Fitting a minibinder to a DUF4189 protein

How does a small protein hold on to a surface where lysines and arginines lie among aromatic rings and strand backbone? Charged groups give up water reluctantly, so burying them usually takes well-placed partners. That is the problem at this site on a DUF4189 domain-containing protein from Methylococcus. All structures and binding changes here are computed from modelled interfaces, and none is measured.

The target: MITFENRIFRAFIFSTTSMFCVAAHANGCPPGYYPTGGDQVGWHACAPMDGGINNEAENNEPEEPQTAQEVWEDRWGALATANGAMGQATSKRTKEEAEREAMADCKARAGSQACKLKTAYYNQCVALSWGSEGNVAARGPDLKEVEQRANEKCSASFSNCKIYYSSCSLPVRVR

The starting minibinder, 64 residues long: PPKYKDGEDAEGKNGDDDDDDPEVIIHRLMRKTVKYLAKNGASKATIMIVIIIFKIILIIIASQ

Predicted structure:
């Protein structure tokens, strides 16, 4: 009659029965935990069995100690602009040094025009797209994406945008 | 290696790029407005007046 179908249905029944056993084990706490806490407050205190780390936790098993940790230093860059002139700094140890150097570089090229800090960035790349009426800088981890995004954002506001400058100030490993 | 914090700039503002610069924003609004007016058949004179108004706003912003 349904001899093979009974085998399949019995397999499904066994599967559901196994889930029941698991549910009966989970008495308000996850597996490997037991209820503990105050009698008057809602039962939300669960403690790990054996005082050990339970594999149900994210299992942040301590990696063997990373005694040879890398030491990195941040590197800063900056851009400054005036009407028709740009200054830049790359790979500086501090934001203030990068800004100061970018402004000085801009002033050396700008004649009497006032330089204005455009952006500062660290551990990433920058691109400046310059159009007929102004310019836009973009920042990010991938130089080609940053250049493309600088051009796109420049073209939303200005005409004839082209990449004028791009560079990266990436972190330096010191140990 | 260490990574940058997204949105940091010279002033530590939470921003992406230069999009928060008032001059860039005003230029973008001007271009969008002009495109909208041209698509909807506005006269060249109307478009010129709108451009002049936006340029006056840009001058005011630059004089802060």
């Amino acid at each position: 009659m349904i001899t093979f179908e009974n085998r399949i249905f019995r397999a499904f029944i066994f599967s559901t029965t196994s889930m029941f056993c698991v549910a009966a084990h989970a008495n308000g706490c996850p597996p490997g935990y037991y209820p503990t806490g105050g009698d008057q407050v809602g039962w939300h205190a669960c403690a790990p069995m054996d005082g050990g780390i339970n594999n149900e936790a994210e299992n942040n098993e301590p990696e063997e100690p990373q005694t040879a940790q890398e030491v990195w230093e941040d590197r800063w860059g900056a851009l400054a602009t005036a009407n028709g002139a740009m200054g830049q700094a790359t790979s500086k140890r501090t934001k203030e040094e990068a800004e100061r150097e970018a402004m000085a570089d801009c002033k050396a090229r700008a004649g009497s025009q006032a330089c204005k800090l455009k952006t500062a960035y660290y551990n990433q790349c920058v691109a400046l797209s310059w159009g007929s009426e102004g310019n836009v800088a973009a920042r990010g981890p991938d130089l080609k994406e940053v250049e493309q995004r600088a051009n796109e954002k420049c073209s939303a506001s200005f005409s004839n945008c082209k990449i004028y400058y791009s560079s990266c100030s990436l972190p330096v490993r010191v140990r | 290696p260490p990574k940058y914090k997204d949105g940091e700039d010279a002033e530590g503002k939470n921003g992406d790029d230069d999009d928060d610069d008032p001059e860039v924003i005003i230029h973008r609004l001007m271009r969008k407005t002009v495109k909208y007016l041209a698509k909807n058949g506005a006269s060249k004179a109307t478009i010129m007046i709108v451009i002049i108004i936006f340029k006056i706003i840009l001058i005011i912003i630059a004089s802060q």

The binder meets the target with a long, acidic N-terminal loop and its first helix. Each round edits the parent, meaning the best design so far. Edits always refer to the binder.

Round 1 makes P2Y and D9H in the loop. Once they are adopted, the binder is predicted to bind more loosely. Pro2 rests against the target's Trp72 and Pro171, while Asp9 only grazes its Ala120 and Arg139. The variant has no reliable pose, so its new contacts are unknown.

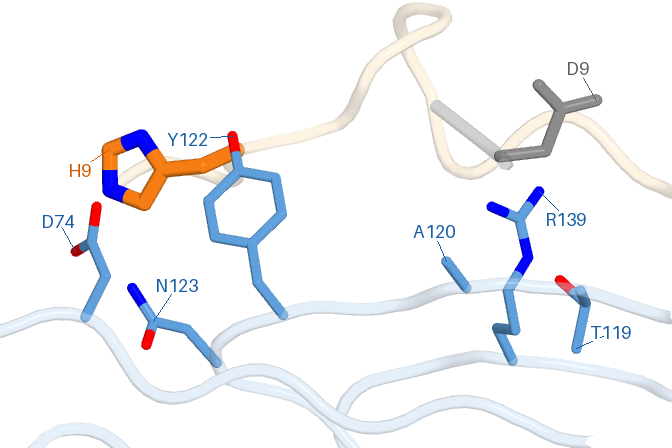
D9H near the target's Ala120, Tyr122 and Arg139, with the old side chain gray, the new one orange and target residues blue. Dashes in these pictures mark polar contacts in a single prediction; the discussion ignores those that don't recur across predictions.

If Y4T, V24E and R31Y were made, as in round 2, binding would probably be badly compromised. Loop residue Tyr4 lies against the target's Tyr122, Gln124 and Pro141. From the helix, Val24 meets target Val136 and Phe158, and Arg31 meets Ser157. No dependable pose emerges. A charge on Val24's greasy patch could be costly, but the edits cannot be separated.

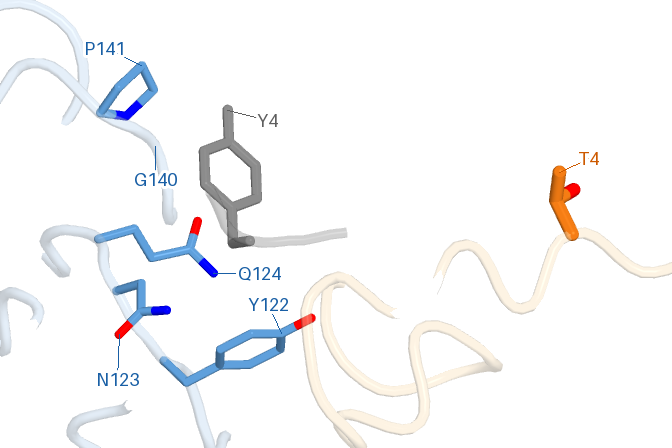
Y4T beside target Tyr122, Gln124 and Pro141.

Round 3's variant, with D17M, D19E and R31T, may well bind far less tightly than the parent. Asp17 skims the target's Ala137 and Arg139, and Asp19 forms a salt bridge with its Lys153. The edits remove one loop acid, lengthen another and shorten residue 31, leaving the pose uncertain.

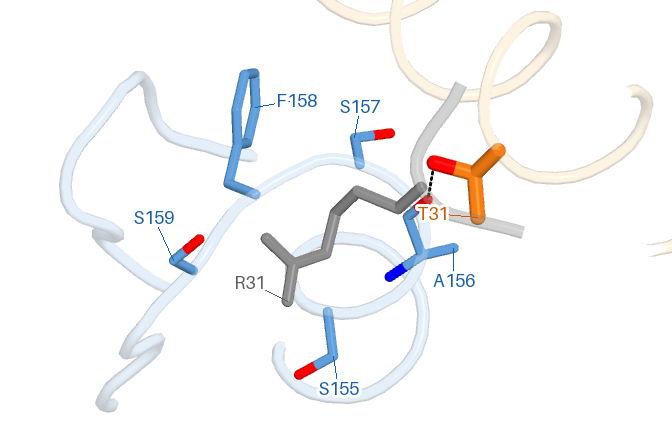
R31T beside target Ser155, Ser157 and Phe158.

Round 4 combines P1M, D17E and R31L, and is predicted to perform far worse than the parent. Pro1 sits on the target's Trp72. Glutamate keeps the charge at 17, but with two other edits and no trustworthy pose, its effect is unknown.

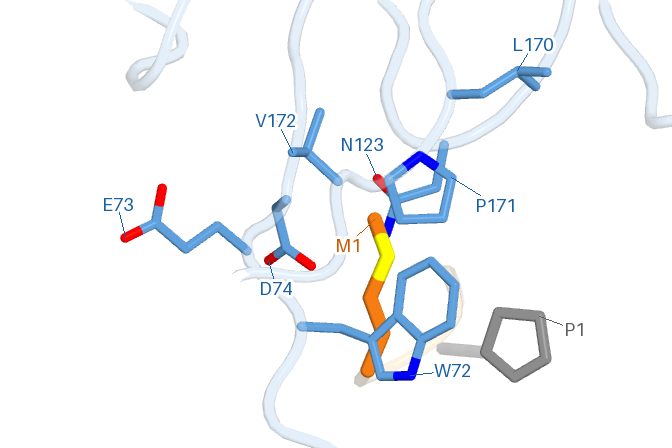
P1M near target Trp72 and Pro171.

Grafting A10S and D17G onto the parent in round 5 greatly loosens its predicted grip, and no convincing pose remains. Ala10 only brushes the target's Lys95, Thr119 and Ala120, and Asp17's contacts are also light, so the contacts do not explain so large a loss.

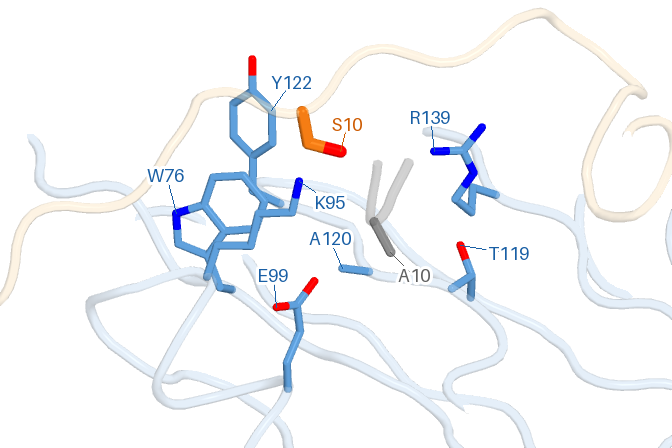
A10S near target Lys95, Thr119 and Ala120.

With round 6's A10I, D16N and D18L, the modelled hold is much weaker. In the parent, Asp16 pairs with the target's Arg149 and Lys153, and Asp18 with its Lys118. Neutral side chains cannot make these salt bridges, a plausible cost, though the new pose is too uncertain to read.

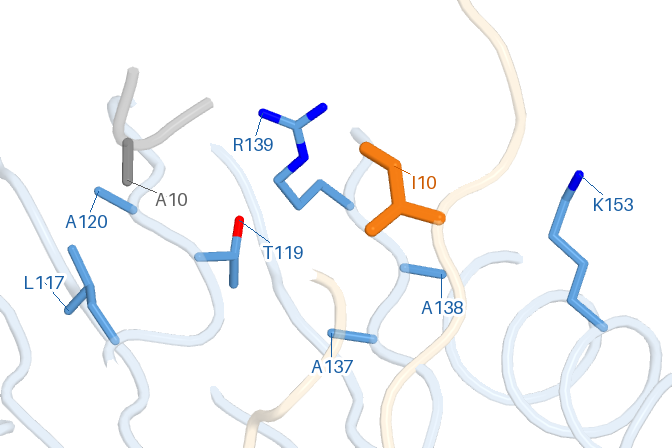
A10I near target Thr119, Ala120 and Arg139.

Round 7 brings Y4Q, E11D and K13P to the loop. With these adopted, the binder is predicted to bind more tightly, in a shifted pose. Gln4 trades tyrosine's packing for a hydrogen bond to the target's Asp74. Where Glu11 hardly reached target Lys95, Asp11 forms salt bridges with Lys95 and Arg139, nestles against Trp76, Ala120 and Tyr122, and hydrogen bonds through its backbone to Tyr122 and Gln124. Pro13 lies on target Tyr122 and Asn123, where lysine had no lasting contact.

Elsewhere, the backbones of binder Ala10 and Gly12 bond to Arg139 and Gln124 respectively, and binder Asp21 pairs with Lys118. A shorter acid and a rigid proline may help seat the loop against the strands, though the credit is shared. All three edits carry forward.

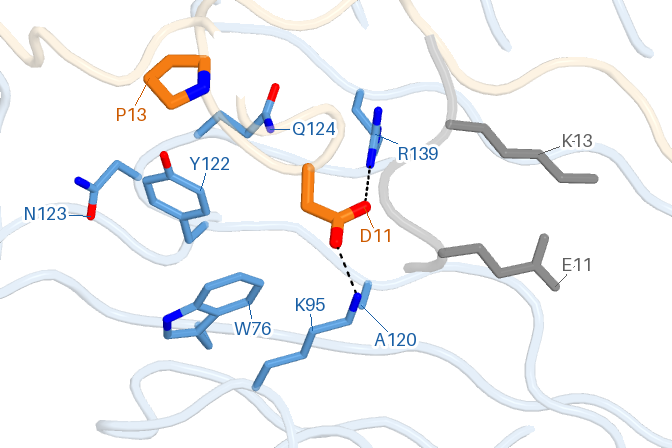
E11D and K13P among target Trp76, Lys95, Tyr122, Asn123 and Arg139.

If round 8's D16G and R31K were made, binding would probably be greatly improved. By now Asp16 contributes only a backbone hydrogen bond to the target's Arg139. Glycine keeps it and may let the loop bend more easily. Like arginine, Lys31 touches target Ser157 and bonds to the backbone of Phe158, but it also reaches the backbone of Ser155, at a helix end where carbonyls can welcome a positive charge. The pose shifts again, and this pair makes the new parent.

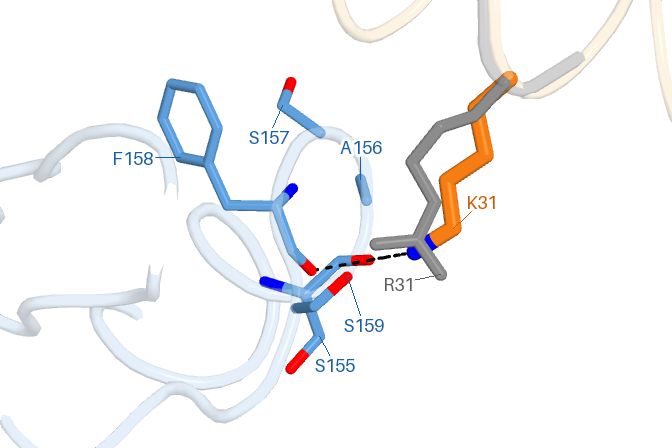
R31K beside target Ser155, Ser157 and Phe158.

Round 9's variant, with D6Q and D19P, may well bind far less tightly than the parent. Neither loop aspartate has a steady target contact at this stage, yet no credible pose survives. Lost negative charge or altered loop shape could matter, but the contacts give no answer.

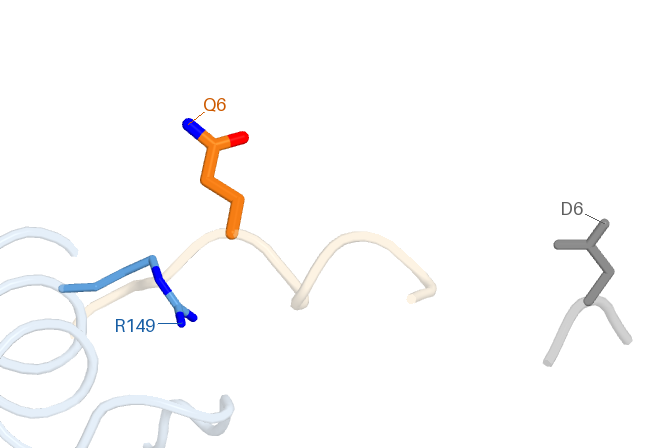
D6Q with target Arg149.

Round 10 pairs D21E with A38K and is predicted to outperform the parent. Loop residue Glu21 keeps aspartate's salt bridge to the target's Lys118, perhaps with a more comfortable reach. Helix position 38 stays clear of the target either way. The contacts leave the gain unexplained, and both edits are kept.

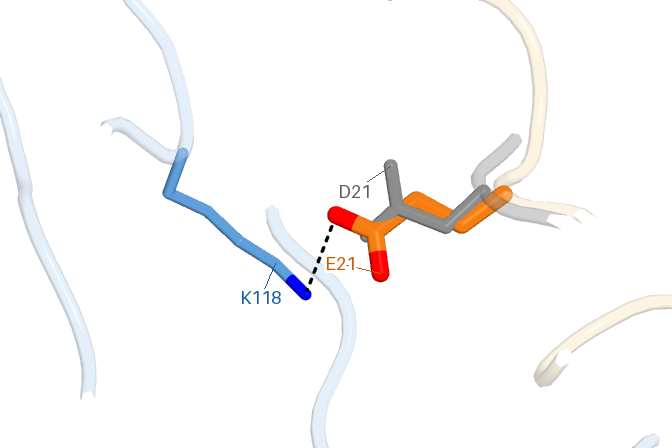
D21E with target Lys118.

Grafting E8K and I52T onto the parent in round 11 sharply loosens its predicted grip. Neither original residue, in the loop or the second helix, holds the target, and Lys8 merely grazes its Pro141. The pose moves, and binder Ala10 and Asp11 lose their backbone hydrogen bonds to Arg139, Tyr122 and Gln124. Reversing a charge near this basic surface may unseat the loop.

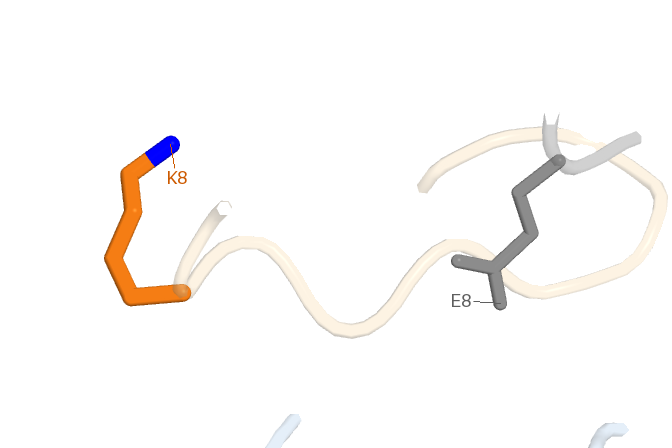
E8K, with no target residue close enough to draw.

With round 12's D19P and I52T, the modelled hold is about the same, and the parent stays. The pose shifts, but neither position engages the target before or after. This casts suspicion on E8K in round 11 and, less firmly because the parent differed, on D6Q in round 9.

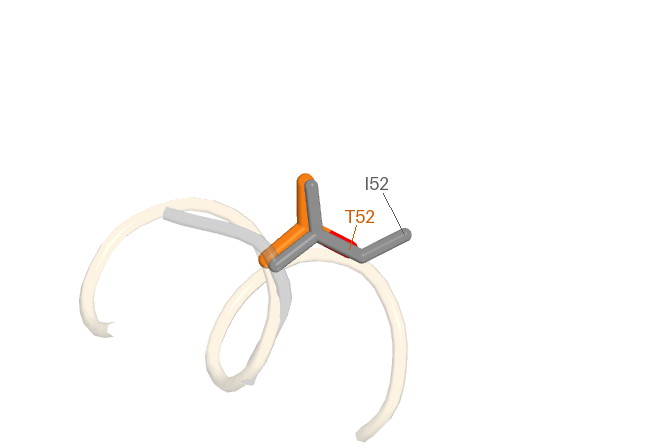
I52T, with no target residue close enough to draw.

Once round 13's L29M and M30K are adopted, the binder is expected to bind much as before. Both first-helix positions remain out of steady contact. Binder Glu8 gains a backbone hydrogen bond to the target's Tyr122, but the parent stands.

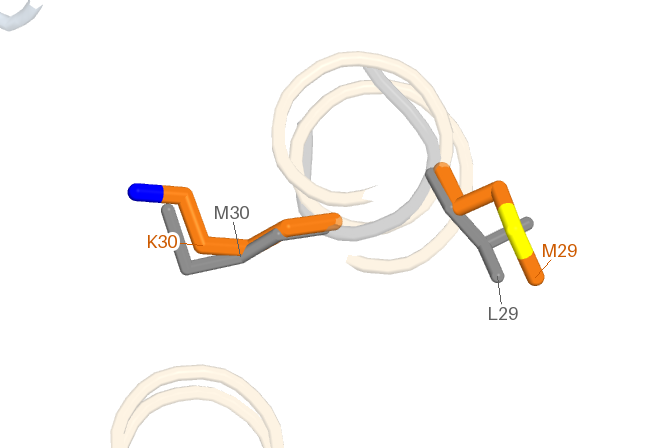
L29M and M30K, with no target residue close enough to draw.

If D17S and D18Y were made, as in round 14, binding would probably be severely compromised. In this parent, Asp17 bridges the target's Arg149 and Lys153, touches Ala138 and bonds to the backbone of Arg139. Asp18 pairs with Arg139 and hydrogen bonds to Thr119. Ser17 holds nothing, and Tyr18 just skims Lys118 and Arg139. As the pose moves, binder Asp11 loses Trp76, Lys95 and its backbone bond to Tyr122. Gln4's new contacts with target Tyr122 and Gln124 apparently cannot compensate.

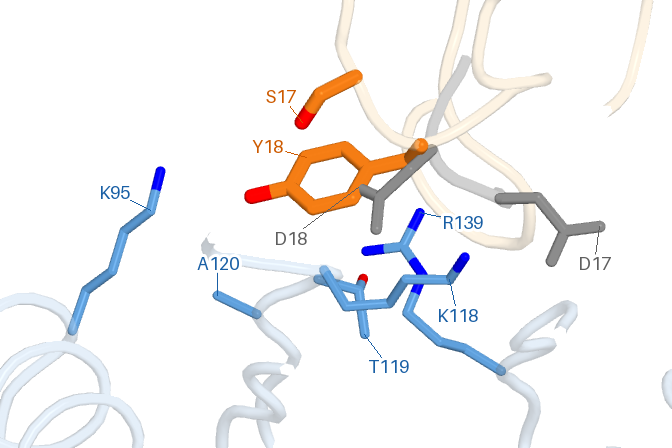
D17S and D18Y near target Lys118, Thr119 and Arg139.

Round 15's variant, with K3A, K35E and I52T, may well bind about as tightly as the parent, which remains in place. Ala3 gives up lysine's faint touch on the target's His44, and helix positions 35 and 52 make no lasting contact, so little changes at the interface.

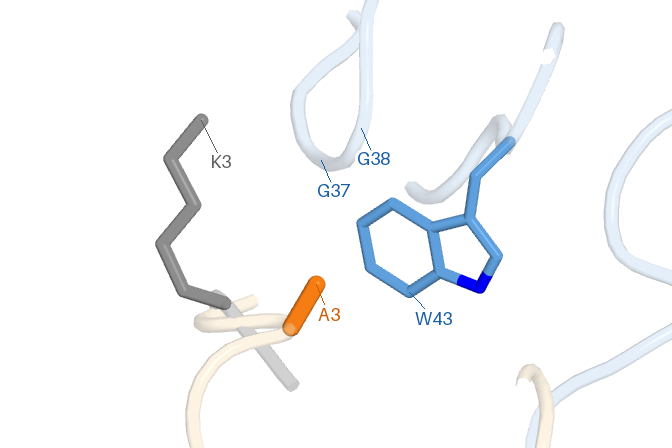
K3A near target Gly37, Gly38 and Trp43.

Round 16 makes P2K, G12A and G16L, and is predicted to perform far worse than the parent. Lys2 loses proline's contact with the target's Trp72. Ala12 loses glycine's backbone bond to Gln124 and only brushes Arg139, while Leu16 keeps its backbone bond to Arg139. In the shifted pose, binder Ala10 and Asp11 lose backbone bonds too, and Asp11 leaves Trp76. The loop may need backbone angles that glycine adopts most easily.

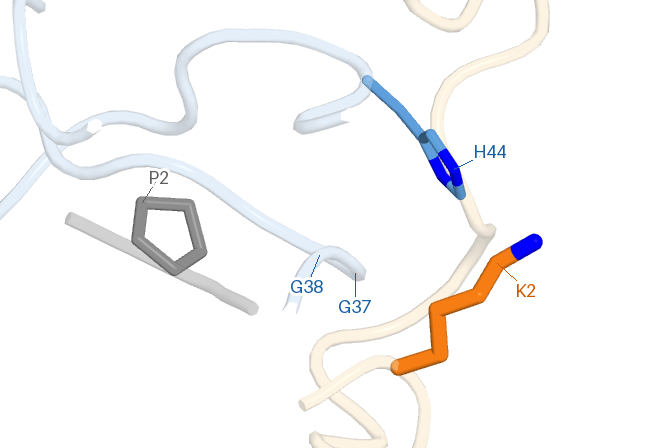
P2K near target Gly37, Gly38 and His44.

The best design overall comes from round 10 and carries Y4Q, E11D, K13P, D16G, D21E, R31K and A38K. It is predicted to bind far better than the start, with a confidently modelled interface.

Its sequence: PPKQKDGEDADGPNGGDDDDEPEVIIHRLMKKTVKYLKKNGASKATIMIVIIIFKIILIIIASQ

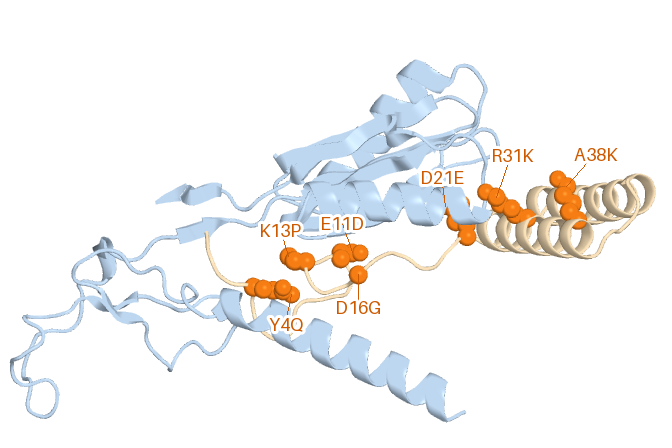
The final complex, with the target pale blue, the binder pale orange and side chains that differ from the start as orange spheres.

For this target, the predictions favor an acidic loop fitted closely to the strands. Binder Asp11 is its hub, pairing with Lys95 and Arg139 while its backbone bonds to Tyr122 and Gln124. Acids at 17, 18, 20 and 21 meet the target's Arg149, Lys153, Arg139 and Lys118. Glycines at 12 and 16 appear to suit the loop's shape, and prolines at 1, 2 and 13 lie against target Trp72 and Tyr122. On the helix, a small hydrophobic side chain at 24 covers Val136 and Phe158, His27 and Arg28 rest around Ser157, and lysine at 31 reaches the target's backbone.

Since edits always came in groups, the warnings are inferences. The predictions argue against neutralizing acids 17 and 18, putting a positive charge at 8, or replacing Pro2 and the glycines at 12 and 16. Positions 29, 30, 35 and 52, which make no steady target contact, look more forgiving.